# Nanobody substitutions against a JAB domain-containing protein, step by step

The target is a JAB domain-containing protein from Tumebacillus.

Target sequence: MLNVSDLIVEQTIADLERLLPLEGVGLWSGTAQDVQHWLPLCNVATDPHIGYLVDPQEWLDALAMTKAQGLVPLALVHSHPTAEAAPSIRDRLEWMYPELWCVIVSFQNDRPHWEAYLMQRQTNRTAPC

Starting nanobody, numbered sequentially along the chain: QVQLVESGGGLVQPGRSLRLSCAASGYTISRSTMAWYRQAPGKQRELVASIFRRGTTLYADSVKGRFTISRDNGKNTVYLQMNSLKPEDTAVYYCNVPLGDYWGQGTQVTVSS

Structure prediction before any mutation:
Amino acid sequence: MLNVSDLIVEQTIADLERLLPLEGVGLWSGTAQDVQHWLPLCNVATDPHIGYLVDPQEWLDALAMTKAQGLVPLALVHSHPTAEAAPSIRDRLEWMYPELWCVIVSFQNDRPHWEAYLMQRQTNRTAPC
Amino acid sequence: QVQLVESGGGLVQPGRSLRLSCAASGYTISRSTMAWYRQAPGKQRELVASIFRRGTTLYADSVKGRFTISRDNGKNTVYLQMNSLKPEDTAVYYCNVPLGDYWGQGTQVTVSS
């Protein structure tokens, strides 16, 4: 289970909230299961109202920045501006990060809510699971 | 072959401004993520600001609204504009290219009465 302080959660929610009505995305990193850093990333999806995409080169840069801080990646965080804090069909089909937690922050209700999931990688270029 | 040279540090009073520069040679910064880190004595190195390949910027919460990262592709130089400086901003500031792990030598910033 991820351990994350209220401060990091507040920073994460604040950054994601400023992007509404667009989906935001970013990285939680730390040591073991202790989240110590929030790194917002650019969402380059074709339609950022309903999806997210991290540019592969900026993902590599984010990993290098994480390593430079002496931390490891723990979770990829994204937001749902109007949907619940649960993976959509698209989130599940496009998940490419099997070693990371999938954290979803929902702004569906007055108080933002987040949940963490461990998801299996799915690929459309091979037989369906 | 890659060199990053920081300049613009110094001793300033609280509330004043400084602009740090990082000139790159042997590396083209226009399509590259660049970052500024700082390290105070006895403390862990802290990410201060970055500018991603696509131009999106990010800042540590402690400097948001006061610091601005930018780049000039014509001069192959990245900048950190530091306004409303506080004593807690005192540190050695490092320019960094994350991919490839390139670092400058650092420039000292001291904010003190």
């Amino acid at each position: 289970m991820l351990n994350v302080s209220d401060l990091i959660v507040e920073q994460t929610i604040a950054d994601l909230e400023r992007l509404l009505p667009l989906e935001g995305v970013g990285l939680w990193s730390g040591t073991a299961q202790d989240v110590q850093h929030w790194l917002p990333l650019c969402n380059v999806a074709t339609d950022p109202h309903i999806g997210y995409l991290v540019d592969p080169q900026e993902w590599l840069d984010a990993l290098a920045m994480t390593k430079a801080q002496g931390l490891v990646p723990l979770a990829l965080v994204h937001s749902h501006p109007t949907a619940e804090a649960a993976p959509s069909i698209r989130d599940r089909l496009e998940w490419m990060y099997p070693e990371l937690w999938c954290v979803i922050v929902s702004f569906q209700n007055d108080r933002p809510h987040w949940e963490a999931y461990l998801m299996q990688r799915q690929t459309n270029r091979t037989a369906p699971c | 072959q890659v060199q990053l040279v920081e300049s613009g540090g110094g001793l300033v009073q609280p509330g004043r401004s400084l602009r740090l520069s990082c000139a790159a040679s042997g590396y083209t910064i226009s399509r590259s993520t660049m970052a500024w880190y700082r390290q105070a004595p006895g403390k862990q190195r802290e990410l201060v600001a970055s500018i991603f390949r696509r131009g999106t910027t990010l800042y540590a919460d402690s400097v948001k609204g006061r610091f601005t990262i930018s780049r000039d592709n014509g001069k192959n130089t990245v900048y950190l504009q530091m306004n409303s400086l506080k004593p807690e901003d005192t540190a050695v500031y490092y320019c960094n290219v994350p991919l490839g792990d390139y670092w400058g030598q650092g420039t000292q910033v001291t904010v003190s009465s």

All the structures and binding effects described below were calculated, not measured in a laboratory.

## Three loops that meet the target

The first step was P98Y, in CDR3. When we introduced it, what we saw in the predictions was much looser binding than with the starting design, which was our first baseline. The original P98 had packed against the target's M65. With tyrosine there, the model gave no trustworthy placement of the complex, so the new contacts cannot be read. One possible reason is that proline stiffens the loop in a way tyrosine cannot. The starting design remained the baseline.

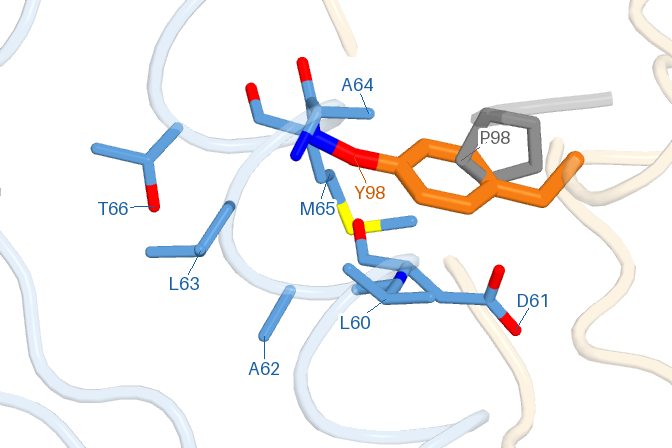
Close-up of P98Y near target residues D61, A64 and M65, with the old side chain in gray, the new one in orange and the target in blue. These views use one predicted model apiece and draw its polar contacts as dashes; the description keeps to bonds found in a majority of the models.

The second step was L58H, in CDR2. Predicted verdict: stabilizing for binding, by a plain margin. The leucine had rested against L39 and P40, on a strand of the target, and the histidine kept both contacts. The one addition was nearby, where the binder's F52 now also touched L39. That extra nonpolar contact may have helped, but the contacts at position 58 itself do not explain the gain. L58H was carried forward into a new baseline.

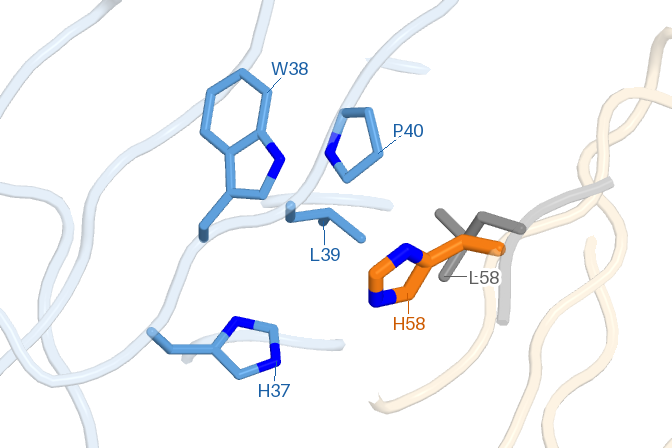
Close-up of L58H beside target residues W38, L39 and P40.

The third step was T33K, in CDR1. It seemed that this variant would bind the target far less strongly than the baseline. T33 had made a hydrogen bond to the target's D61 and packed against it. A lysine might be expected to suit that acidic residue, yet the modelled complex lost any dependable arrangement. Charge alone does not explain this; the lysine may simply have been too long for a place that had held a small side chain. The baseline kept T33.

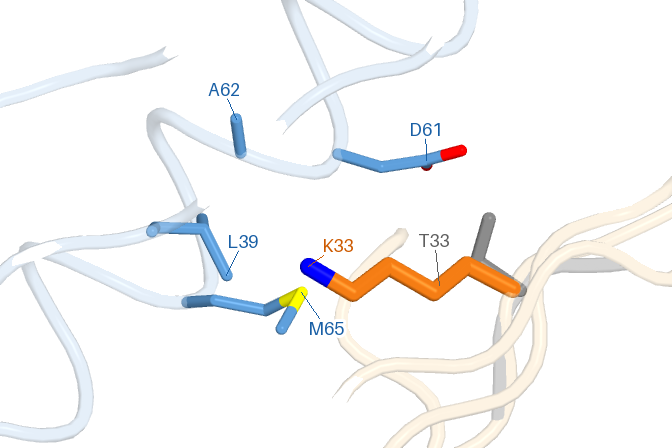
T33K laid onto the earlier design's pose, near target residues D61 and M65.

## The paired arginines of CDR2

Next came R54K, in CDR2. Under this substitution, predicted binding to the target was worse. R54 had been a busy residue: it formed a salt bridge with the target's D55, packed on V44 and E58, and made a hydrogen bond to E58 through its own backbone. K54 kept only a faint contact with V44. The neighboring R53 also lost its packing on E58 and its backbone hydrogen bond to that residue. Lysine carries the same positive charge, so charge was not enough; arginine's broader charged group may be better at holding several partners at once. R54 stayed in the baseline.

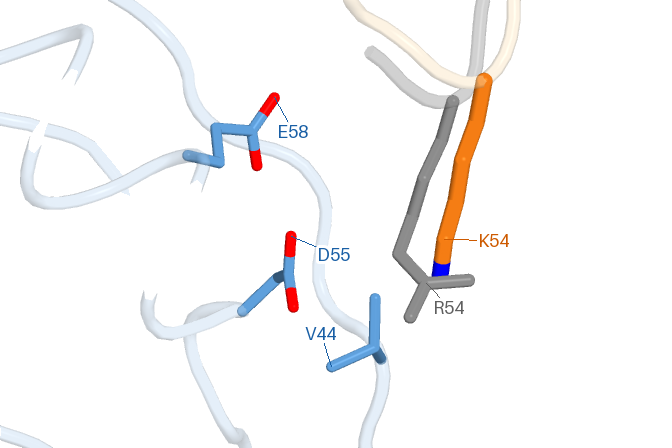
Close-up of R54K facing target residues V44, D55 and E58.

The following step paired R53Y + T56G, both in CDR2. For this variant, binding to the target probably persisted unchanged. R53 had formed a salt bridge with the target's D61, packed on Q57 and E58, and made a backbone hydrogen bond to E58. Y53 kept only the packing on Q57. T56 had made slight contact with C42, and G56 made no lasting contact at all. Meanwhile, the binder's R54 gained packing on D55, which may have offset part of the loss. Because the two substitutions came together, their separate effects are unknown. The pair was not carried forward.

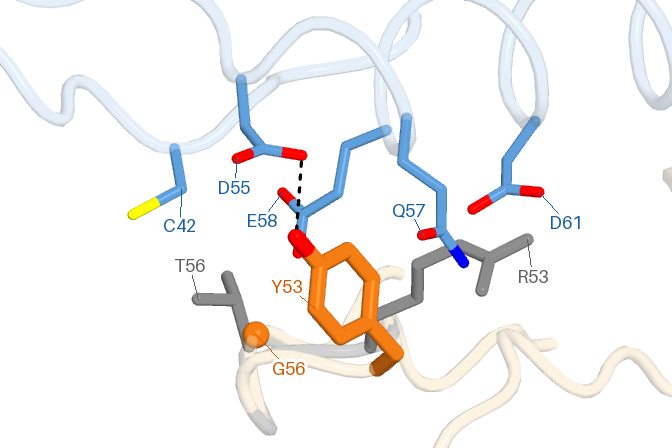
Close-up of R53Y + T56G around target residues C42, Q57, E58 and D61.

## The far side of CDR2 and the end of CDR3

The next step combined T56L, in CDR2, with L99Q, in CDR3. When we introduced the pair, what we saw was tighter predicted binding, again by a plain margin. T56 had only grazed C42, whereas L56 packed on both L41 and C42 of the target. L99 had packed on the target's L60, and Q99 instead lay at the edge of Q57 and D61. Elsewhere, H58 gained a side-chain hydrogen bond to the backbone of W38, T33 packed on M65, and P98 packed on D61. The binder's K64 lost its salt bridge with D15. Leucine's added nonpolar surface offers a reasonable explanation, but nothing here separates its effect from that of Q99. Both substitutions entered the new baseline.

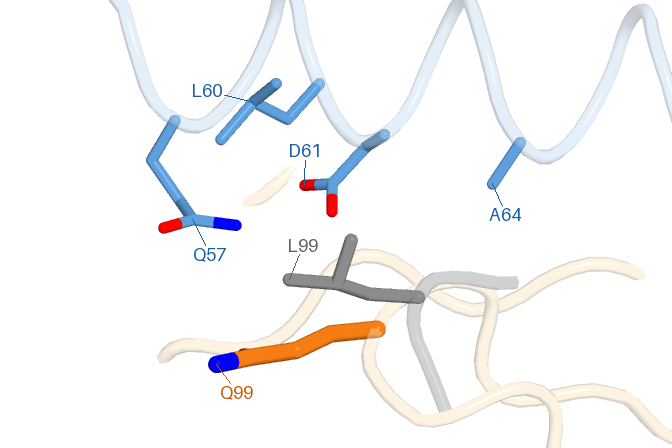
Close-up of L99Q near target residues Q57, L60 and D61.

Position 98 in CDR3 was then changed by P98L. Predicted verdict: strongly destabilizing for binding. L98 kept the proline's contacts with the target's D61 and M65 and even added A64. H58 now touched and hydrogen-bonded to H37, and Q99 hydrogen-bonded to D61. Against that, T33 lost its packing on D61 and M65, and Y37 lost its hydrogen bond to the backbone of M65. More contacts at position 98 did not mean better predicted binding; losing proline's stiffness may have disturbed the surroundings. The baseline kept P98.

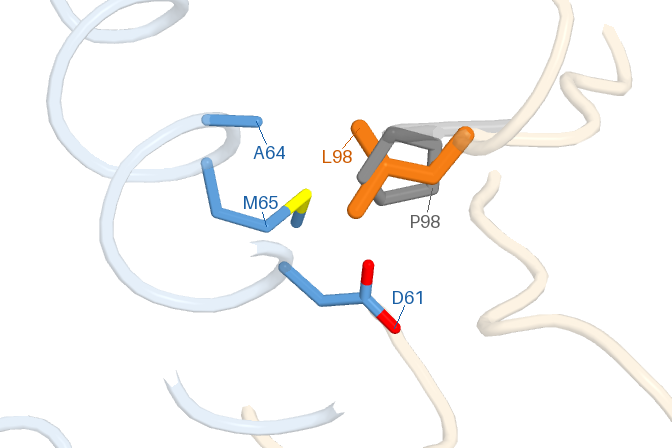
Close-up of P98L beside target residues D61, A64 and M65.

The next step was R53Y + Q99L, spanning CDR2 and CDR3. It seemed that this variant would bind the target less strongly than the baseline. Y53 only skimmed Q57 and E58, without the arginine's salt bridge to D61 or its backbone hydrogen bond to E58. L99 packed on L60 once more, while F52 gained a contact with D61 and P98 lost one. Giving up the positive charge opposite D61 may have contributed, though R53Y had come out level when paired with T56G. The two effects cannot be separated, and neither substitution was kept.

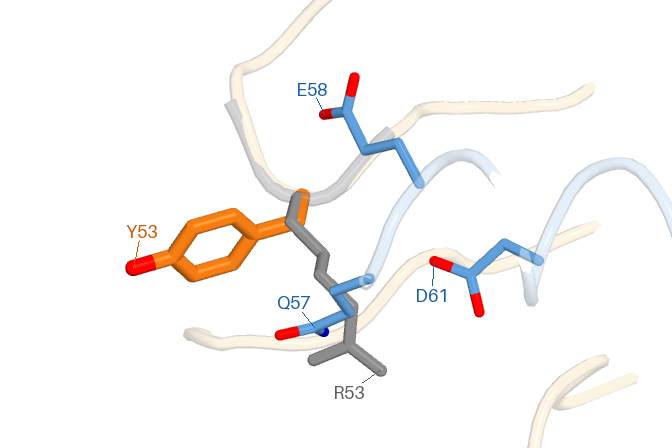
Close-up of R53Y near target residues Q57, E58 and D61.

## CDR1 and the opening of CDR2

The next step joined T33S, in CDR1, to S50P, at the start of CDR2. Under these substitutions, predicted binding to the target was better. S33 kept the hydrogen bond to the target's D61 and the packing on it, but gave up the threonine's contact with M65. P50 packed on M65, where S50 had made only slight contact with L39 and M65. Y37 lost its hydrogen bond to the backbone of M65. Proline's nonpolar surface may suit the methionine better than serine did, although the pair does not show which substitution mattered. Both went into the new baseline.

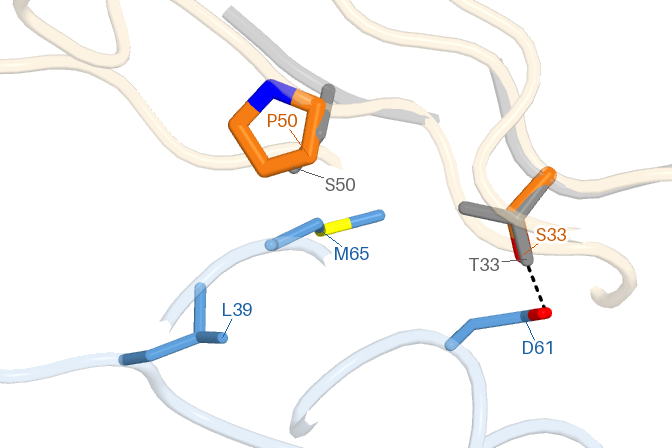
Close-up of T33S + S50P near target residues D61 and M65.

## CDR3 over D61 and M65

P98Y was then tried again, this time on the updated baseline. For this variant, binding to the target probably deteriorated. P98 had packed on D61 and M65; Y98 kept D61 but exchanged M65 for L60. As before, tyrosine could not supply proline's stiffness, which may be part of the reason. P98 stayed.

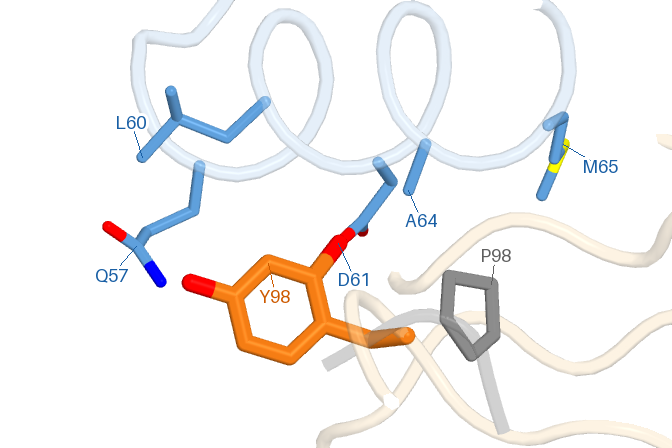
Close-up of P98Y near target residues L60, D61 and M65.

P98L was also repeated on this baseline. When we introduced it, what we saw was looser predicted binding. L98 still packed on the target's D61 and M65 and again reached A64, so its own contacts do not account for the loss. The leucine is nonpolar too, which leaves proline's rigidity as a plausible difference. The baseline was unchanged.

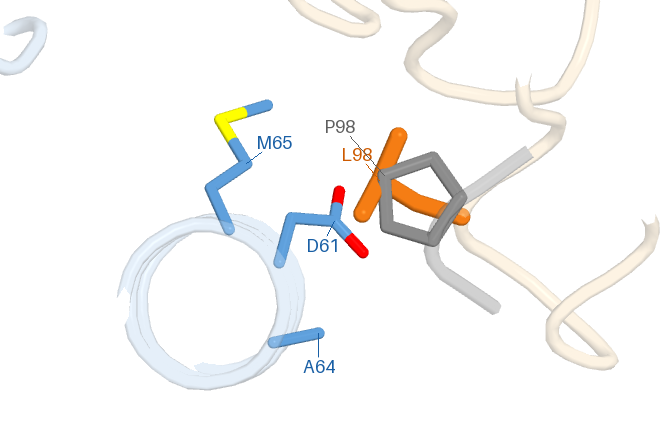
Close-up of P98L against target residues D61, A64 and M65.

One position along, the next step was Q99E. Predicted verdict: neutral for binding. Both the glutamine and the glutamate lay at the margin of the target's Q57 and D61. A negative charge near D61 might have been expected to repel, but the contact was probably too slight for this to matter much. The substitution was not carried forward, and Q99 remained.

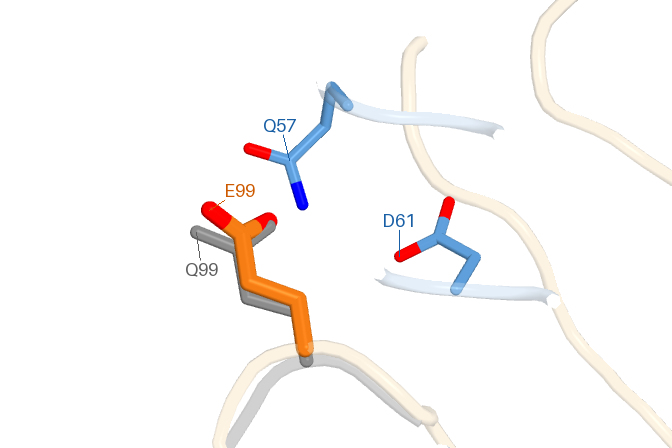
Close-up of Q99E near target residues Q57 and D61.

## CDR2, with CDR1 alongside

The next step was R53L + L56I, both in CDR2. It seemed that this variant would bind the target less strongly than the baseline. L53 kept the backbone hydrogen bond to E58 and the packing on it, but lost contact with Q57 and the salt bridge to D61. I56 still packed on C42 but no longer on L41. An uncharged leucine cannot pair with an acidic residue, which may explain some of the drop; the share due to I56 is unknown. R53 and L56 were retained.

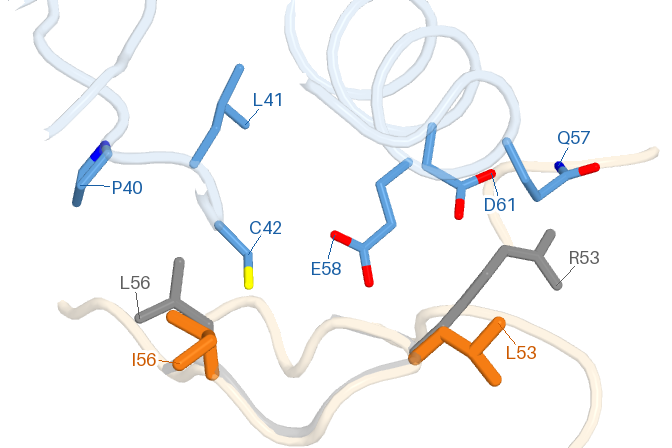
Close-up of R53L + L56I around target residues L41, C42, Q57, E58 and D61.

The following step was S33E, in CDR1, with F52V, in CDR2. Under this pair, predicted binding to the target was far worse. S33 had hydrogen-bonded to the target's D61, while F52 had packed on L39, L41, E58 and M65. The variant settled into no reliable modelled position, so its contacts are unknown. Glutamate would set a negative charge against D61, and valine offers less nonpolar surface than phenylalanine. Either could have done the damage, and the baseline kept S33 and F52.

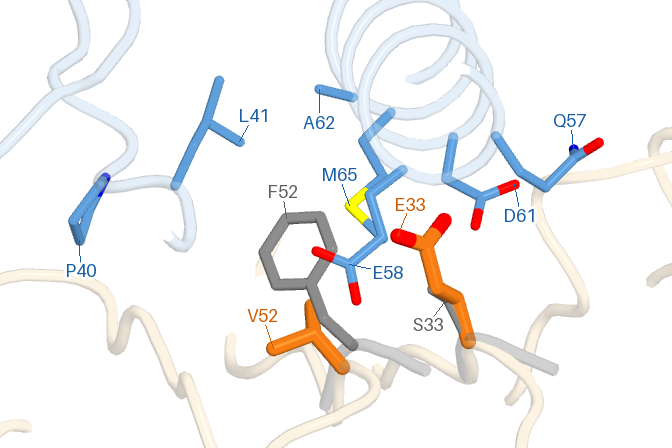
S33E + F52V laid onto the earlier design's pose, near target residues L41, E58, D61 and M65.

Next came F52K + H58V, both in CDR2. For this variant, binding to the target probably deteriorated sharply. F52 had covered L39, L41, E58 and M65, and H58 had packed on P40 and hydrogen-bonded to the backbone of W38. Once more, the predicted complex was too uncertain to show what replaced them. A charged lysine is a poor match for the leucines and methionine, and valine's side chain cannot form a hydrogen bond. The two effects remain tangled, and neither substitution was adopted.

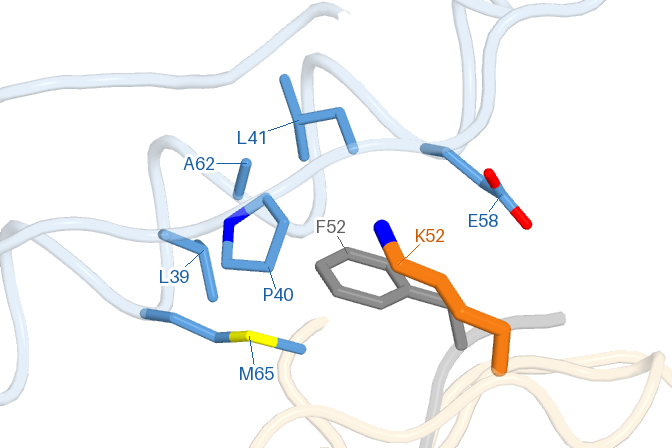
F52K laid onto the earlier design's pose, near target residues L39, L41, E58 and M65.

## CDR3 and the rings of CDR2

P98R returned to the CDR3 position. When we introduced it, what we saw was looser predicted binding. The proline's packing on D61 and M65 disappeared, and R98 held no lasting contact with the target, despite the acidic D61 nearby. K64 did regain its salt bridge with D15, but this did not make up the difference. Arginine, too, lacks proline's stiffness. P98 stayed in the baseline.

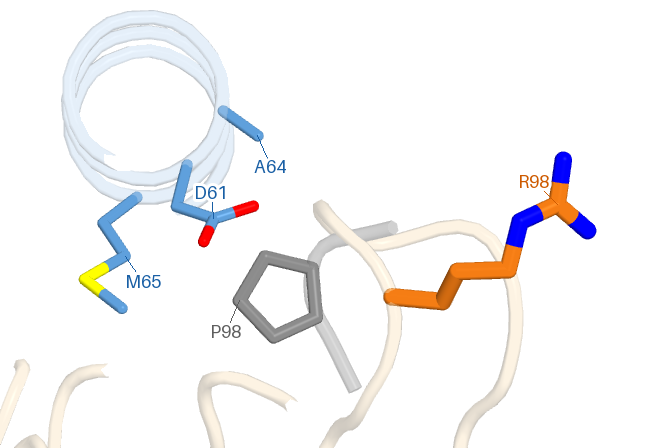
Close-up of P98R near target residues D61, A64 and M65.

The next step was F52W + H58F, both in CDR2. Predicted verdict: destabilizing for binding. W52 kept all the phenylalanine's contacts and added C42, D61 and A62. F58 still packed on P40 but lost the hydrogen bond to the backbone of W38, which its side chain cannot make. Around them, R53 exchanged its salt bridge with D61 for one with D55, and L56 no longer packed on L41. The larger ring may have crowded its neighbors, but the pair does not tell us which change was responsible. The baseline kept F52 and H58.

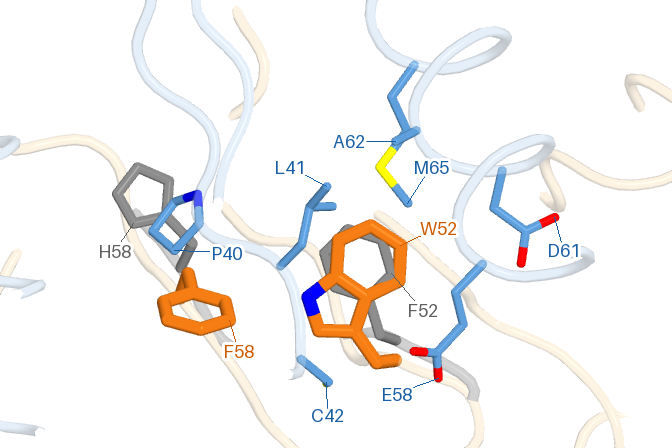
Close-up of F52W + H58F near target residues P40, L41, C42, E58, D61 and M65.

## The final design

The best design overall was therefore the baseline set by T33S + S50P, which also carried L58H, T56L and L99Q. Its predicted binding was far better than that of the starting nanobody.

Final nanobody sequence: QVQLVESGGGLVQPGRSLRLSCAASGYTISRSSMAWYRQAPGKQRELVAPIFRRGLTHYADSVKGRFTISRDNGKNTVYLQMNSLKPEDTAVYYCNVPQGDYWGQGTQVTVSS

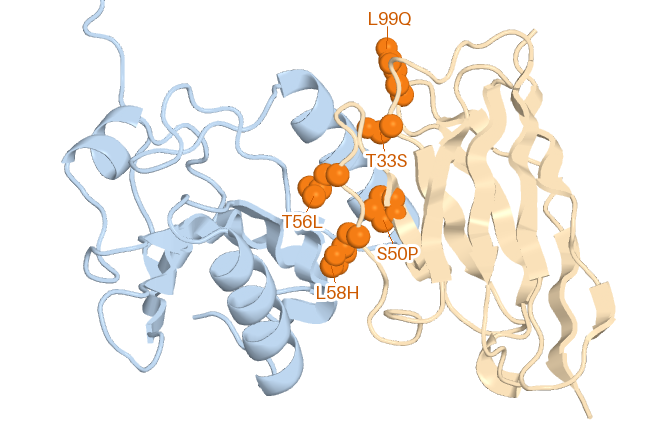
The whole final complex, with the target in pale blue, the binder in pale orange, and the side chains that differ from the start as orange spheres.

## What this target wants from a binder

The predictions favor a CDR2 that combines nonpolar and positively charged side chains. F52 covers the target's L39, L41 and M65, and both pairs of substitutions that altered it were predicted to bind worse. R54 serves D55 and E58, and lysine alone was not an adequate substitute. R53 pairs with D61 and is probably worth keeping, though its replacements were always tested in company and one such pair came out level.

At the edge of CDR2, histidine at position 58 is favored over leucine on direct evidence. Leucine at 56 and proline at 50 suit their nonpolar neighbors, but each arrived with a partner, so their individual value is less certain.

In CDR1, position 33 favors a small side chain with a hydroxyl group, close to D61. Lysine was predicted to be much worse there; glutamate also belonged to a much worse variant, but alongside F52V. In CDR3, proline at 98 is the firmest preference: tyrosine, leucine and arginine were each predicted to be worse, even when contacts were kept or added. Position 99 looks more forgiving, since glutamine and glutamate came out level.

What the predictions advise against is replacing P98, putting a long side chain at 33, or trusting contact counts alone. A substitution that touches more of the target can still be expected to bind less well.